The target was a DUF5611 family protein from Archaea, or possibly one domain of it: MKFDIKRGHGSSLEGDGLRKLMQDILGPVKEKDDGTLVTSFGATTQFEVKMLSKTVLSVVSESDKKASPEAMGESSKKYNKFMEAATGFNSKERTKRLKKKAKDGKL

The starting binder was this nanobody, numbered sequentially along the chain: QVQLVESVGGLVQPGDSLRLSCAASGPISRNTIMAWFRQVPGKEREFVSHITEFGDINYADSVEGRFTISRDSAKRTVYLQMNTLAPEDTAAYYCAAYDLLDWEGDSESSVDSWGQGTLVTVSS

Modelled complex:
């Protein structure tokens, strides 16, 4: 899934910025050969993040379908905190942007 | 259309935790938003939290940090974990579903389907 990054915010993620942000909020980070950063947290078994441009963040996640509600709650809390910090958009702004992508057939 | 069935609520003490669940049946799409609302007697139904199919979450300011919404896509179930409950959290809690395409904000006018509601009482 591709998410918008607020104009001017993406420079904070360049270099080690995205890796440090993931480590601070989500947990220990590994890097794939193509530069994709990978972590896990709560019910989220695989969380892959890559900065595609200064304004586009790629996020792919997989979850344990049998996780407890507690683990799912941890995943939800950490995801929201990370996404706001990474994109510069709060959850309401992200939902509005998702609605626009859905209307445009770009989801 | 989508049918929603909440778990049984309860009577708890201040500071307690309680978990609600809501099972959904019928058509769920990538555009479906699952939500919790609540109604204190004599007041309008108010937004508590929502979760999208992409995992994006919103909370009412009054519950953020204490309540957690989560979702199990395989079971078509949404949960509300309520921690540090206080008497002001006493209300009928409703599961709700609405469409991202019609989303104009988290208000009851956006809701397409409601559950029957379940009572949560926090003793004073």
């Amino acid at each position: 899934m591709k998410f918008d990054i607020k104009r001017g915010h993406g420079s904070s993620l360049e270099g080690d910025g995205l890796r440090k942000l993931m480590q601070d909020i989500l947990g220990p980070v590994k890097e794939k050969d193509d530069g994709t950063l990978v972590t896990s947290f709560g019910a989220t078994t695989q969380f892959e993040v890559k900065m595609l441009s200064k304004t586009v963040l790629s996020v792919v996640s997989e979850s344990d379908k049998k996780a407890s509600p507690e683990a799912m709650g941890e995943s939800s809390k950490k995801y929201n905190k990370f996404m706001e910090a990474a994109t510069g958009f709060n959850s309401k702004e992200r939902t509005k942007r998702l609605k626009k992508k859905a209307k445009d057939g770009k989801l | 259309q989508v049918q929603l069935v909440e778990s049984v609520g309860g009577l708890v003490q201040p500071g307690d935790s309680l978990r609600l669940s809501c099972a959904a049946s019928g058509p769920i799409s990538r555009n479906t938003i699952m939500a919790w609302f609540r109604q204190v007697p004599g007041k309008e139904r108010e937004f508590v939290s929502h979760i999208t199919e992409f995992g994006d979450i919103n909370y009412a300011d009054s519950v953020e940090g204490r309540f957690t919404i989560s979702r199990d896509s395989a079971k078509r179930t949404v949960y509300l974990q309520m921690n540090t409950l206080a008497p002001e959290d006493t209300a009928a809690y409703y599961c709700a579903a609405y469409d991202l395409l019609d989303w104009e904000g988290d208000s009851e006018s956006s809701v397409d389907s409601w559950g029957q509601g379940t009572l949560v009482t926090v003793s004073s």

All structures were predicted, and each reported effect rests on a computed assessment of the interface rather than on a measurement.

The first round tested p.Asn58Gln in CDR2, where the asparagine hydrogen-bonded to target Ser91 and rested against Lys92. The result was predicted to be a looser binder than the starting design, which remained the baseline. The complex could not be modelled with confidence, but the extra methylene may have pushed the amide beyond its partner.

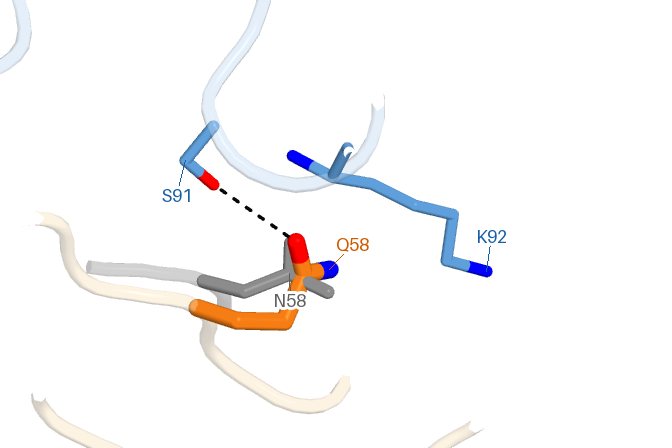
p.Asn58Gln by target Ser91 and Lys92, with the old side chain gray, the new one orange and target residues blue. These views use one predicted model apiece and draw its polar contacts as dashes; the text goes by what most predictions agree on, which may be fewer bonds.

Next came p.Gly55Phe, at a CDR2 glycine that only grazed target Tyr79. Modelled in complex, this variant was seemingly a stronger binder, and it became the baseline. The ring lay against target Met1, Phe3, Ser61 and Tyr79, and the backbone hydrogen-bonded to that tyrosine. Covering this largely hydrophobic patch probably outweighed the loss of binder Asp56's salt bridge to target Arg94.

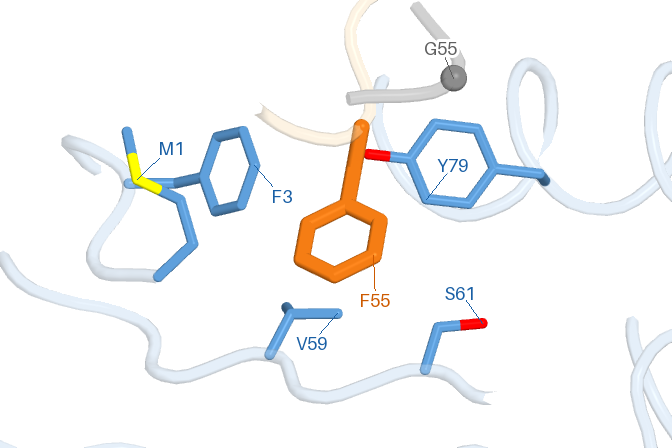
p.Gly55Phe among target Met1, Phe3, Val59, Ser61 and Tyr79.

Round three combined p.His50Gln and p.Asn58Thr in CDR2 with p.Leu101Glu and p.Trp103Asp in CDR3. His50 had brushed target Thr95, Asn58 had hydrogen-bonded to Ser91 and Thr95, Leu101 had packed against Ala102 and Lys103, and Trp103 against Thr95 and Lys96. Together the mutations made the nanobody bind far worse in the prediction, and no reliable complex emerged. Trading large hydrophobic side chains for acids plausibly cost packing, despite the nearby target lysines, though no mutation was isolated.

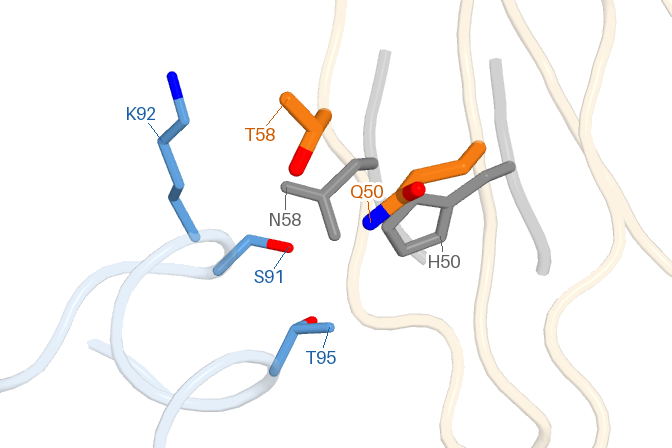
p.Asn58Thr and p.His50Gln near target Ser91, Lys92 and Thr95.

Round four tried p.His50Tyr alone, replacing the histidine at the fringe of target Thr95. For predicted binding, this was detrimental. The tyrosine packed against Thr95 and hydrogen-bonded to it, but binder Asp56 and Asn58 lost their own bonds to that threonine. The larger ring seemed to displace existing partners, and the return of the Asp56 salt bridge did not compensate.

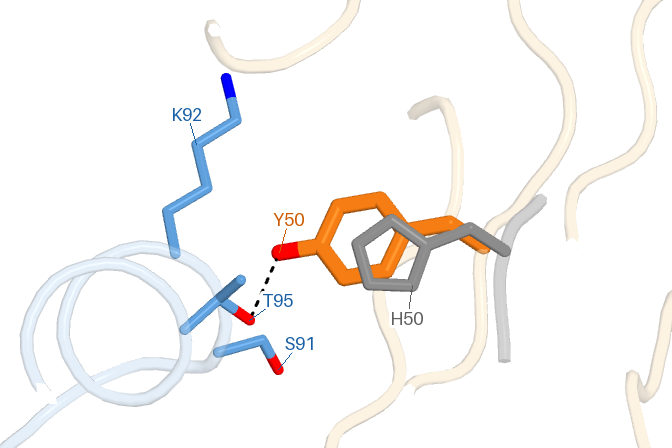
p.His50Tyr beside target Ser91, Lys92 and Thr95.

Round five brought p.Phe55Leu, p.Asn58Val, p.Leu101Ala and p.Asp112Thr. The first three altered the binder's contacts with the target's Met1–Phe3–Tyr79 patch, Ser91 and Thr95, and Ala102 and Lys103, respectively; Asp112 had no stable partner. With these included, the binder was expected to underperform the baseline. Leu55 reached only target Tyr79, Val58 packed without hydrogen bonding, Ala101 hardly met the target and Thr112 stayed clear. Any of those losses could have contributed.

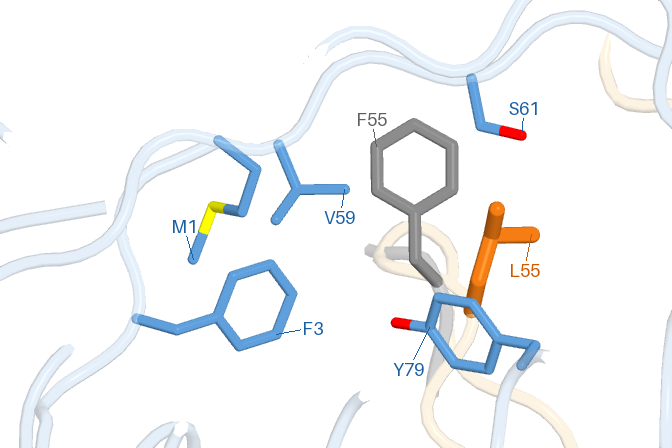
p.Phe55Leu with target Met1, Phe3, Val59, Ser61 and Tyr79.

In round six the mutations were p.Arg30Lys, p.Ile57Thr, p.Tyr59Asn and p.Leu100Gln. Arg30, in CDR1, had grazed target Leu107, and Ile57 had lightly touched Ser76, Asn80 and Ser91. Binder Tyr59 had hydrogen-bonded to target Ser76, while Leu100 sat against Leu98 and Lys99. The predicted strength of binding shrank sharply, leaving no trustworthy model. The changes at 59 and 100 were the likelier culprits, since they replaced established contacts.

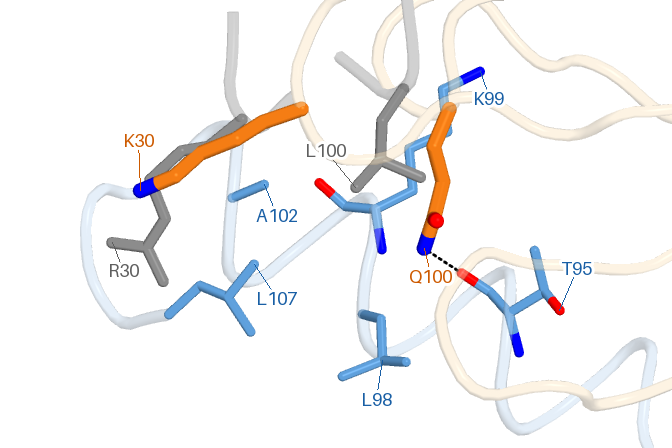
p.Leu100Gln and p.Arg30Lys near target Thr95, Leu98, Lys99, Ala102 and Leu107.

Round seven evaluated p.Phe55Gly, p.Ile57Thr, p.Tyr98Gly and p.Ser110Asp. These removed the ring on the target's Tyr79 patch, changed the loosely engaged Ile57, and altered two CDR3 residues without lasting contacts. The product was predicted to be a much looser binder, with no dependable pose. The starting design had managed with Gly55, so I suspect additional damage, perhaps from Gly98 making CDR3 too flexible.

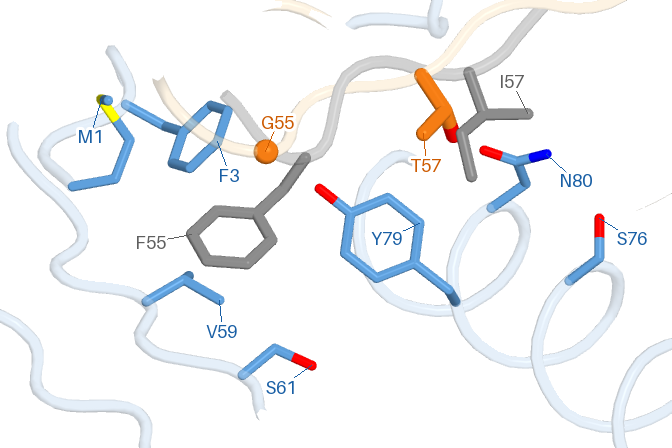
p.Phe55Gly and p.Ile57Thr with target Met1, Phe3, Ser76, Tyr79 and Asn80.

Round eight joined p.Arg30Lys, p.Asn31Ile, p.Ile57Thr and p.Gly105Asp. Arg30 and Asn31 had both skimmed target Leu107, Asn31 also Ala102; Ile57 was still loosely engaged, and Gly105 had no steady contact. The modelled variant appeared to be a much stronger binder, and all four mutations entered the baseline. Thr57 packed and hydrogen-bonded against target Asn80, with backbone bonds to Asn80 and Ser91. Asp105 formed a salt bridge with target Lys92, and framework Arg19 with target Glu70, while Lys30 and Ile31 held no steady contact. Better polar matching was a plausible cause, but Thr57 had also appeared in two losing sets and could not take the credit alone.

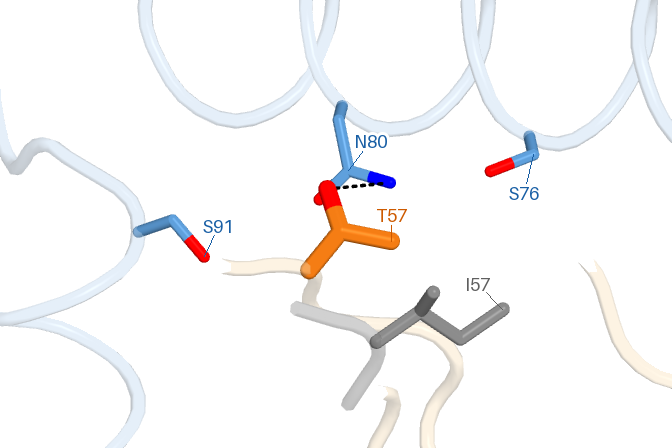
p.Ile57Thr beside target Ser76, Asn80 and Ser91.

Round nine comprised p.Lys30Arg, p.Met34Leu, p.Phe55Tyr and p.Glu104Asp. Lys30 and Met34 had no regular partners, Phe55 now lay on target Tyr79 with a backbone bond to Asn80, and Glu104 paired with target Lys99. The set made the nanobody bind better in the prediction and was carried forward. Arg30 hydrogen-bonded to the backbone of target Leu107, Tyr55 kept the phenylalanine's contacts, Leu34 stayed out of the interface and the shorter Asp104 lost the salt bridge. The arginine's bond was the visible gain, though not a proven cause.

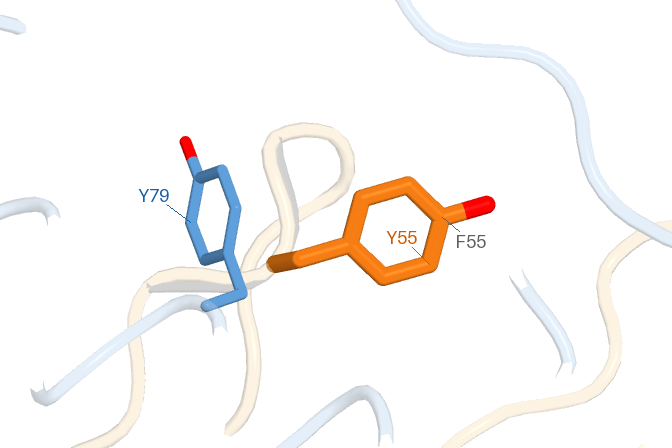
p.Phe55Tyr next to target Tyr79.

Round ten tested p.Leu100Tyr, at the CDR3 leucine resting on target Leu98 and Lys99. For computed binding, it was strongly detrimental. The tyrosine kept those neighbours and reached target Thr95 and Leu107 too, but binder Arg30 lost its bond to Leu107. The ring probably crowded a site that leucine already fitted.

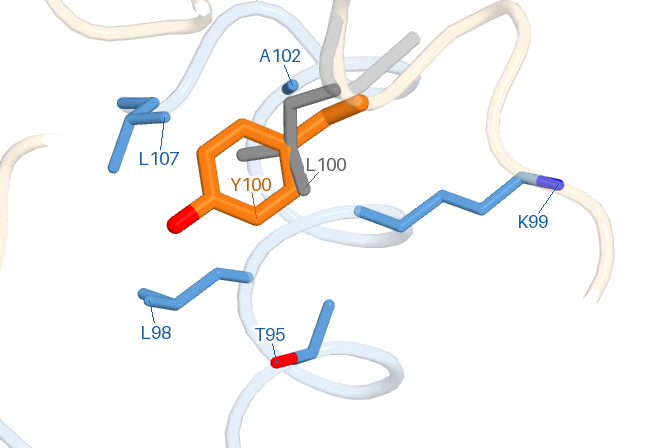
p.Leu100Tyr among target Thr95, Leu98, Lys99, Ala102 and Leu107.

Round eleven rewrote a stretch of CDR2 with p.Tyr55Leu, p.Asp56Glu, p.Thr57Ile and p.Asn58Val. The old residues had engaged target Tyr79 and Asn80, Arg94, Asn80 and Ser91, and Ser91, Lys92 and Thr95, in that order. Carrying these, the binder was expected to fall far short of the baseline. Glu56 preserved the salt bridge, but Leu55 and Ile57 no longer bonded to target Asn80, and Val58 merely leaned on Ser91. Aliphatic side chains seemed a poor match for this polar surface.

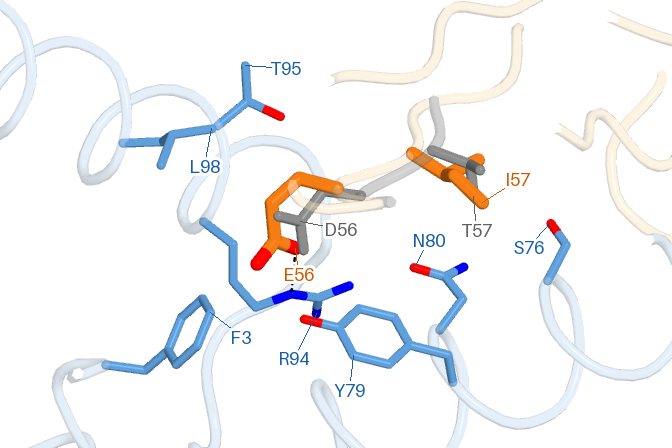
p.Asp56Glu and p.Thr57Ile near target Ser76, Tyr79, Asn80, Arg94 and Thr95.

In round twelve, p.Tyr55Lys replaced the ring lying on target Tyr79. Predicted binding strength dropped steeply. The lysine kept that packing and the backbone bond to target Asn80, and added a hydrogen bond to Ser61, so the contacts did not explain the drop. Placing a charge beside a hydrophobic patch may have been costly.

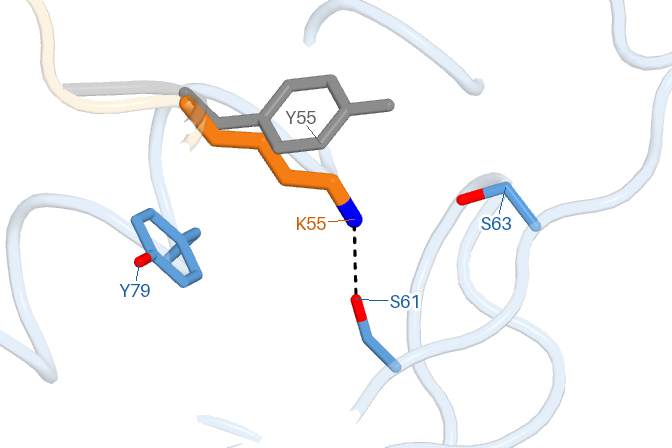
p.Tyr55Lys with target Ser61, Ser63 and Tyr79.

Round thirteen assessed p.Phe54Met, p.Thr57Leu, p.Leu100Gln and p.Leu101Trp. Phe54 had packed against target Met1, Leu98 and Leu107, Thr57 had bonded to Asn80 and Ser91, and the binder's two leucines had covered target Leu98, Lys99, Ala102 and Lys103. The resulting nanobody was predicted to bind far more loosely and could not be placed reliably. Disturbing both loops at once probably left too little to anchor it.

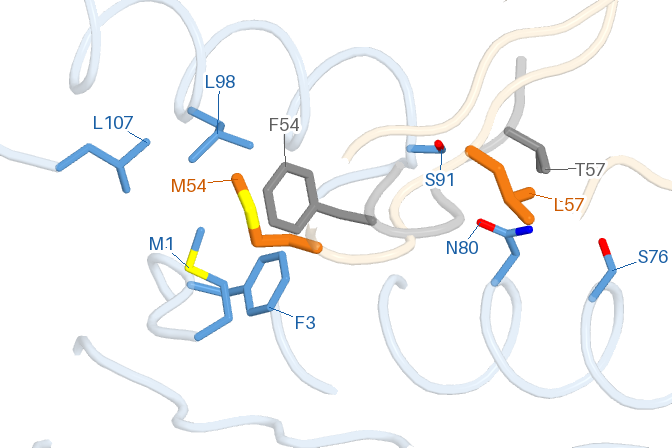
p.Phe54Met and p.Thr57Leu near target Met1, Asn80, Ser91, Leu98 and Leu107.

Round fourteen changed only the phenylalanine between target Met1, Leu98 and Leu107, through p.Phe54Arg. In the modelled complex, this looked like a weaker binder. The arginine packed against target Met1, Phe3 and Leu98 and hydrogen-bonded to the Lys2 backbone, but both it and binder Arg30 lost hold of Leu107. A ring apparently bridged these hydrophobic residues better than a flexible, charged chain.

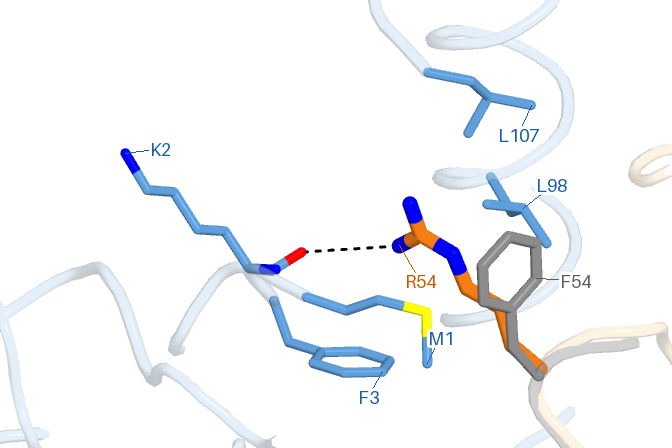
p.Phe54Arg among target Met1, Lys2, Phe3, Leu98 and Leu107.

Round fifteen grouped p.His50Asn, p.Asn58Lys, p.Tyr59Asn and p.Leu101Ile. His50 and Tyr59 had only brushed target Thr95 and Ser76, whereas Asn58 bonded to Thr95 and the Lys92 backbone, and Leu101 packed against Ala102 and Lys103. The mutations made predicted binding far worse, with no credible complex to inspect. Lys58 was one suspect, since it would put a long, positive side chain beside target Lys92.

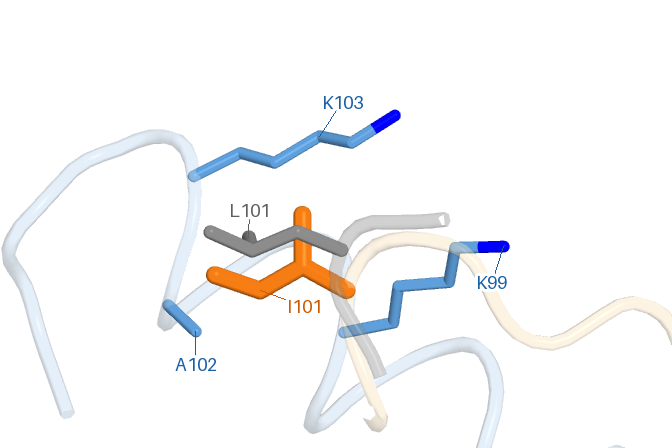
p.Leu101Ile by target Lys99, Ala102 and Lys103.

Round sixteen took p.Thr32Leu and p.Leu34Met, at CDR1 positions with no steady contacts, together with p.Tyr55Leu and p.Leu101Ala, where the old residues met target Tyr79 and Asn80, and Ala102 and Lys103. The combination was predicted to be highly detrimental. Leu55 lost the backbone bond to target Asn80, Ala101 offered only a backbone bond to Lys99, and binder Phe54 came away from target Leu107. The CDR1 positions stayed clear, so thinner packing was the most evident explanation.

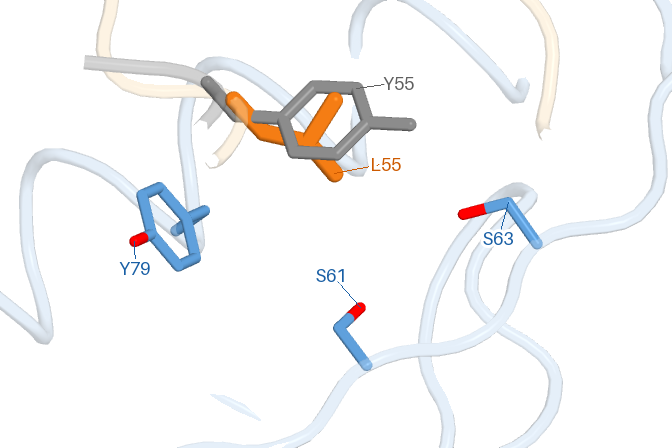
p.Tyr55Leu with target Ser61, Ser63 and Tyr79.

Round seventeen, p.Leu100Gly, removed the side chain lying on target Leu98 and Lys99. With this mutation, the binder was expected to trail the baseline badly. The glycine made just a backbone bond to Lys99, and the pose shifted, loosening CDR2's hold on target Asn80. The leucine seemed to help set the orientation of the whole nanobody.

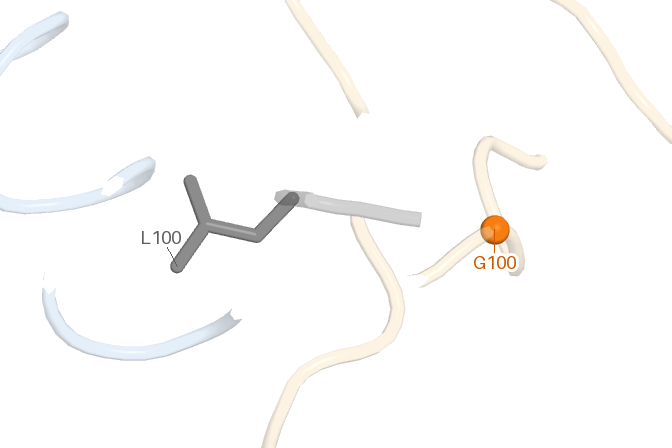
p.Leu100Gly with the old binder laid onto the new pose, and no target residue near enough to draw.

Round eighteen combined p.Ile31Asn, p.Leu34Met, p.Tyr55Gly and p.Ser110Thr. Ile31 had skimmed target Ala102 and Leu107, Tyr55 had lain on Tyr79, and the others had no stable contacts. Predicted binding strength persisted at about the same level, and the baseline was kept. Gly55 gave up the packing but retained the backbone bond to target Asn80, and little else changed. Unless the other mutations compensated, the ring that had helped earlier was dispensable here, perhaps because Thr57 now secured the loop.

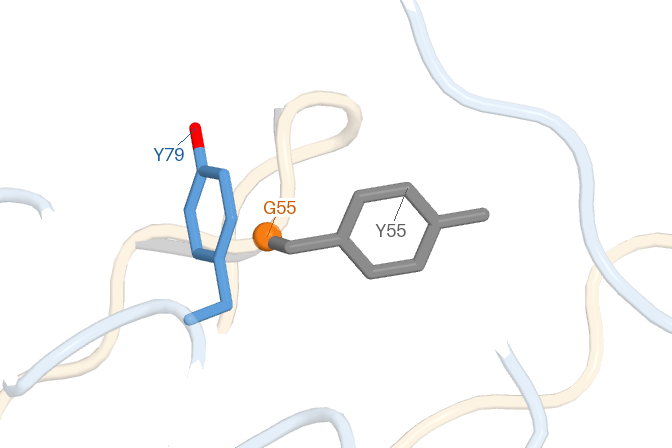
p.Tyr55Gly next to target Tyr79.

Round nineteen evaluated p.Thr57Tyr, at the threonine bonded to target Asn80 and Ser91. It gave a much looser predicted binder. The tyrosine kept the backbone bonds and spread across target Ser76, Tyr79 and Asn80, but the side-chain bond to Asn80 disappeared, as did binder Tyr55's bond to it and Arg30's to Leu107. The site appeared to suit a small hydroxyl-bearing residue better than a bulky one.

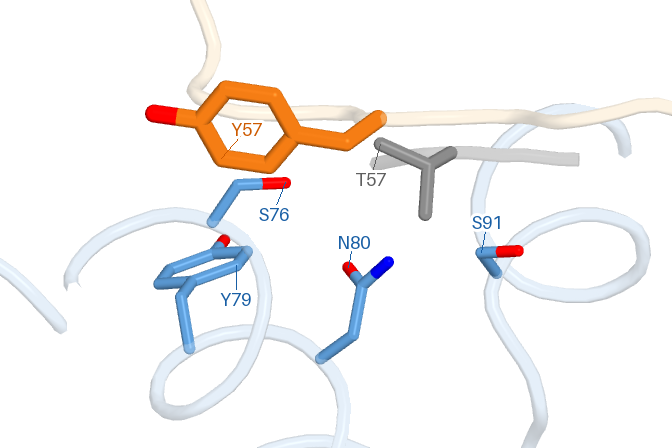
p.Thr57Tyr among target Ser76, Tyr79, Asn80 and Ser91.

The best design was the baseline from round nine, with a confidently modelled interface and far better predicted binding than the start. It carried p.Asn31Ile, p.Met34Leu, p.Gly55Tyr, p.Ile57Thr, p.Glu104Asp and p.Gly105Asp.

Its sequence was: QVQLVESVGGLVQPGDSLRLSCAASGPISRITILAWFRQVPGKEREFVSHITEFYDTNYADSVEGRFTISRDSAKRTVYLQMNTLAPEDTAAYYCAAYDLLDWDDDSESSVDSWGQGTLVTVSS

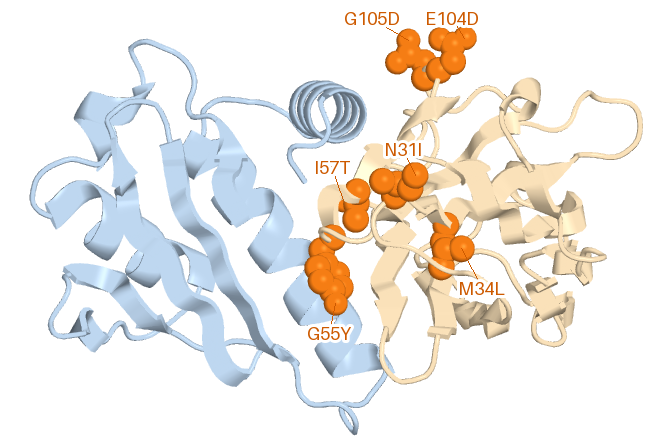
The whole final complex, with the target pale blue, the binder pale orange and side chains that differ from the start as orange spheres.

For this target, the predictions favored hydrophobic anchors around a polar stretch of CDR2. The anchors were Phe54 against target Met1, Leu98 and Leu107, Leu100 against Leu98 and Lys99, Leu101 against Ala102 and Lys103, and Trp103 along Lys92, Thr95 and Lys96. Position 100 was demanding about size, tolerating neither tyrosine nor glycine. The polar stretch had an acid at 56 for target Arg94, a small hydroxyl at 57 for Asn80, and a short amide at 58 for Lys92 and Thr95. Binder position 55 did well with an aromatic ring, although glycine could serve in one background. Arg30 bonded to target Leu107, and the framework added contacts around target Pro69, Glu70, Met72 and Lys77.

The predictions disfavored positive charge at binder positions 54 and 55, bulky rings at 50, 57 and 100, and every variant that replaced Asn58 or Leu101, though most of those carried other mutations. Extra contacts were a poor guide whenever they came at the expense of a neighbour's hydrogen bonds.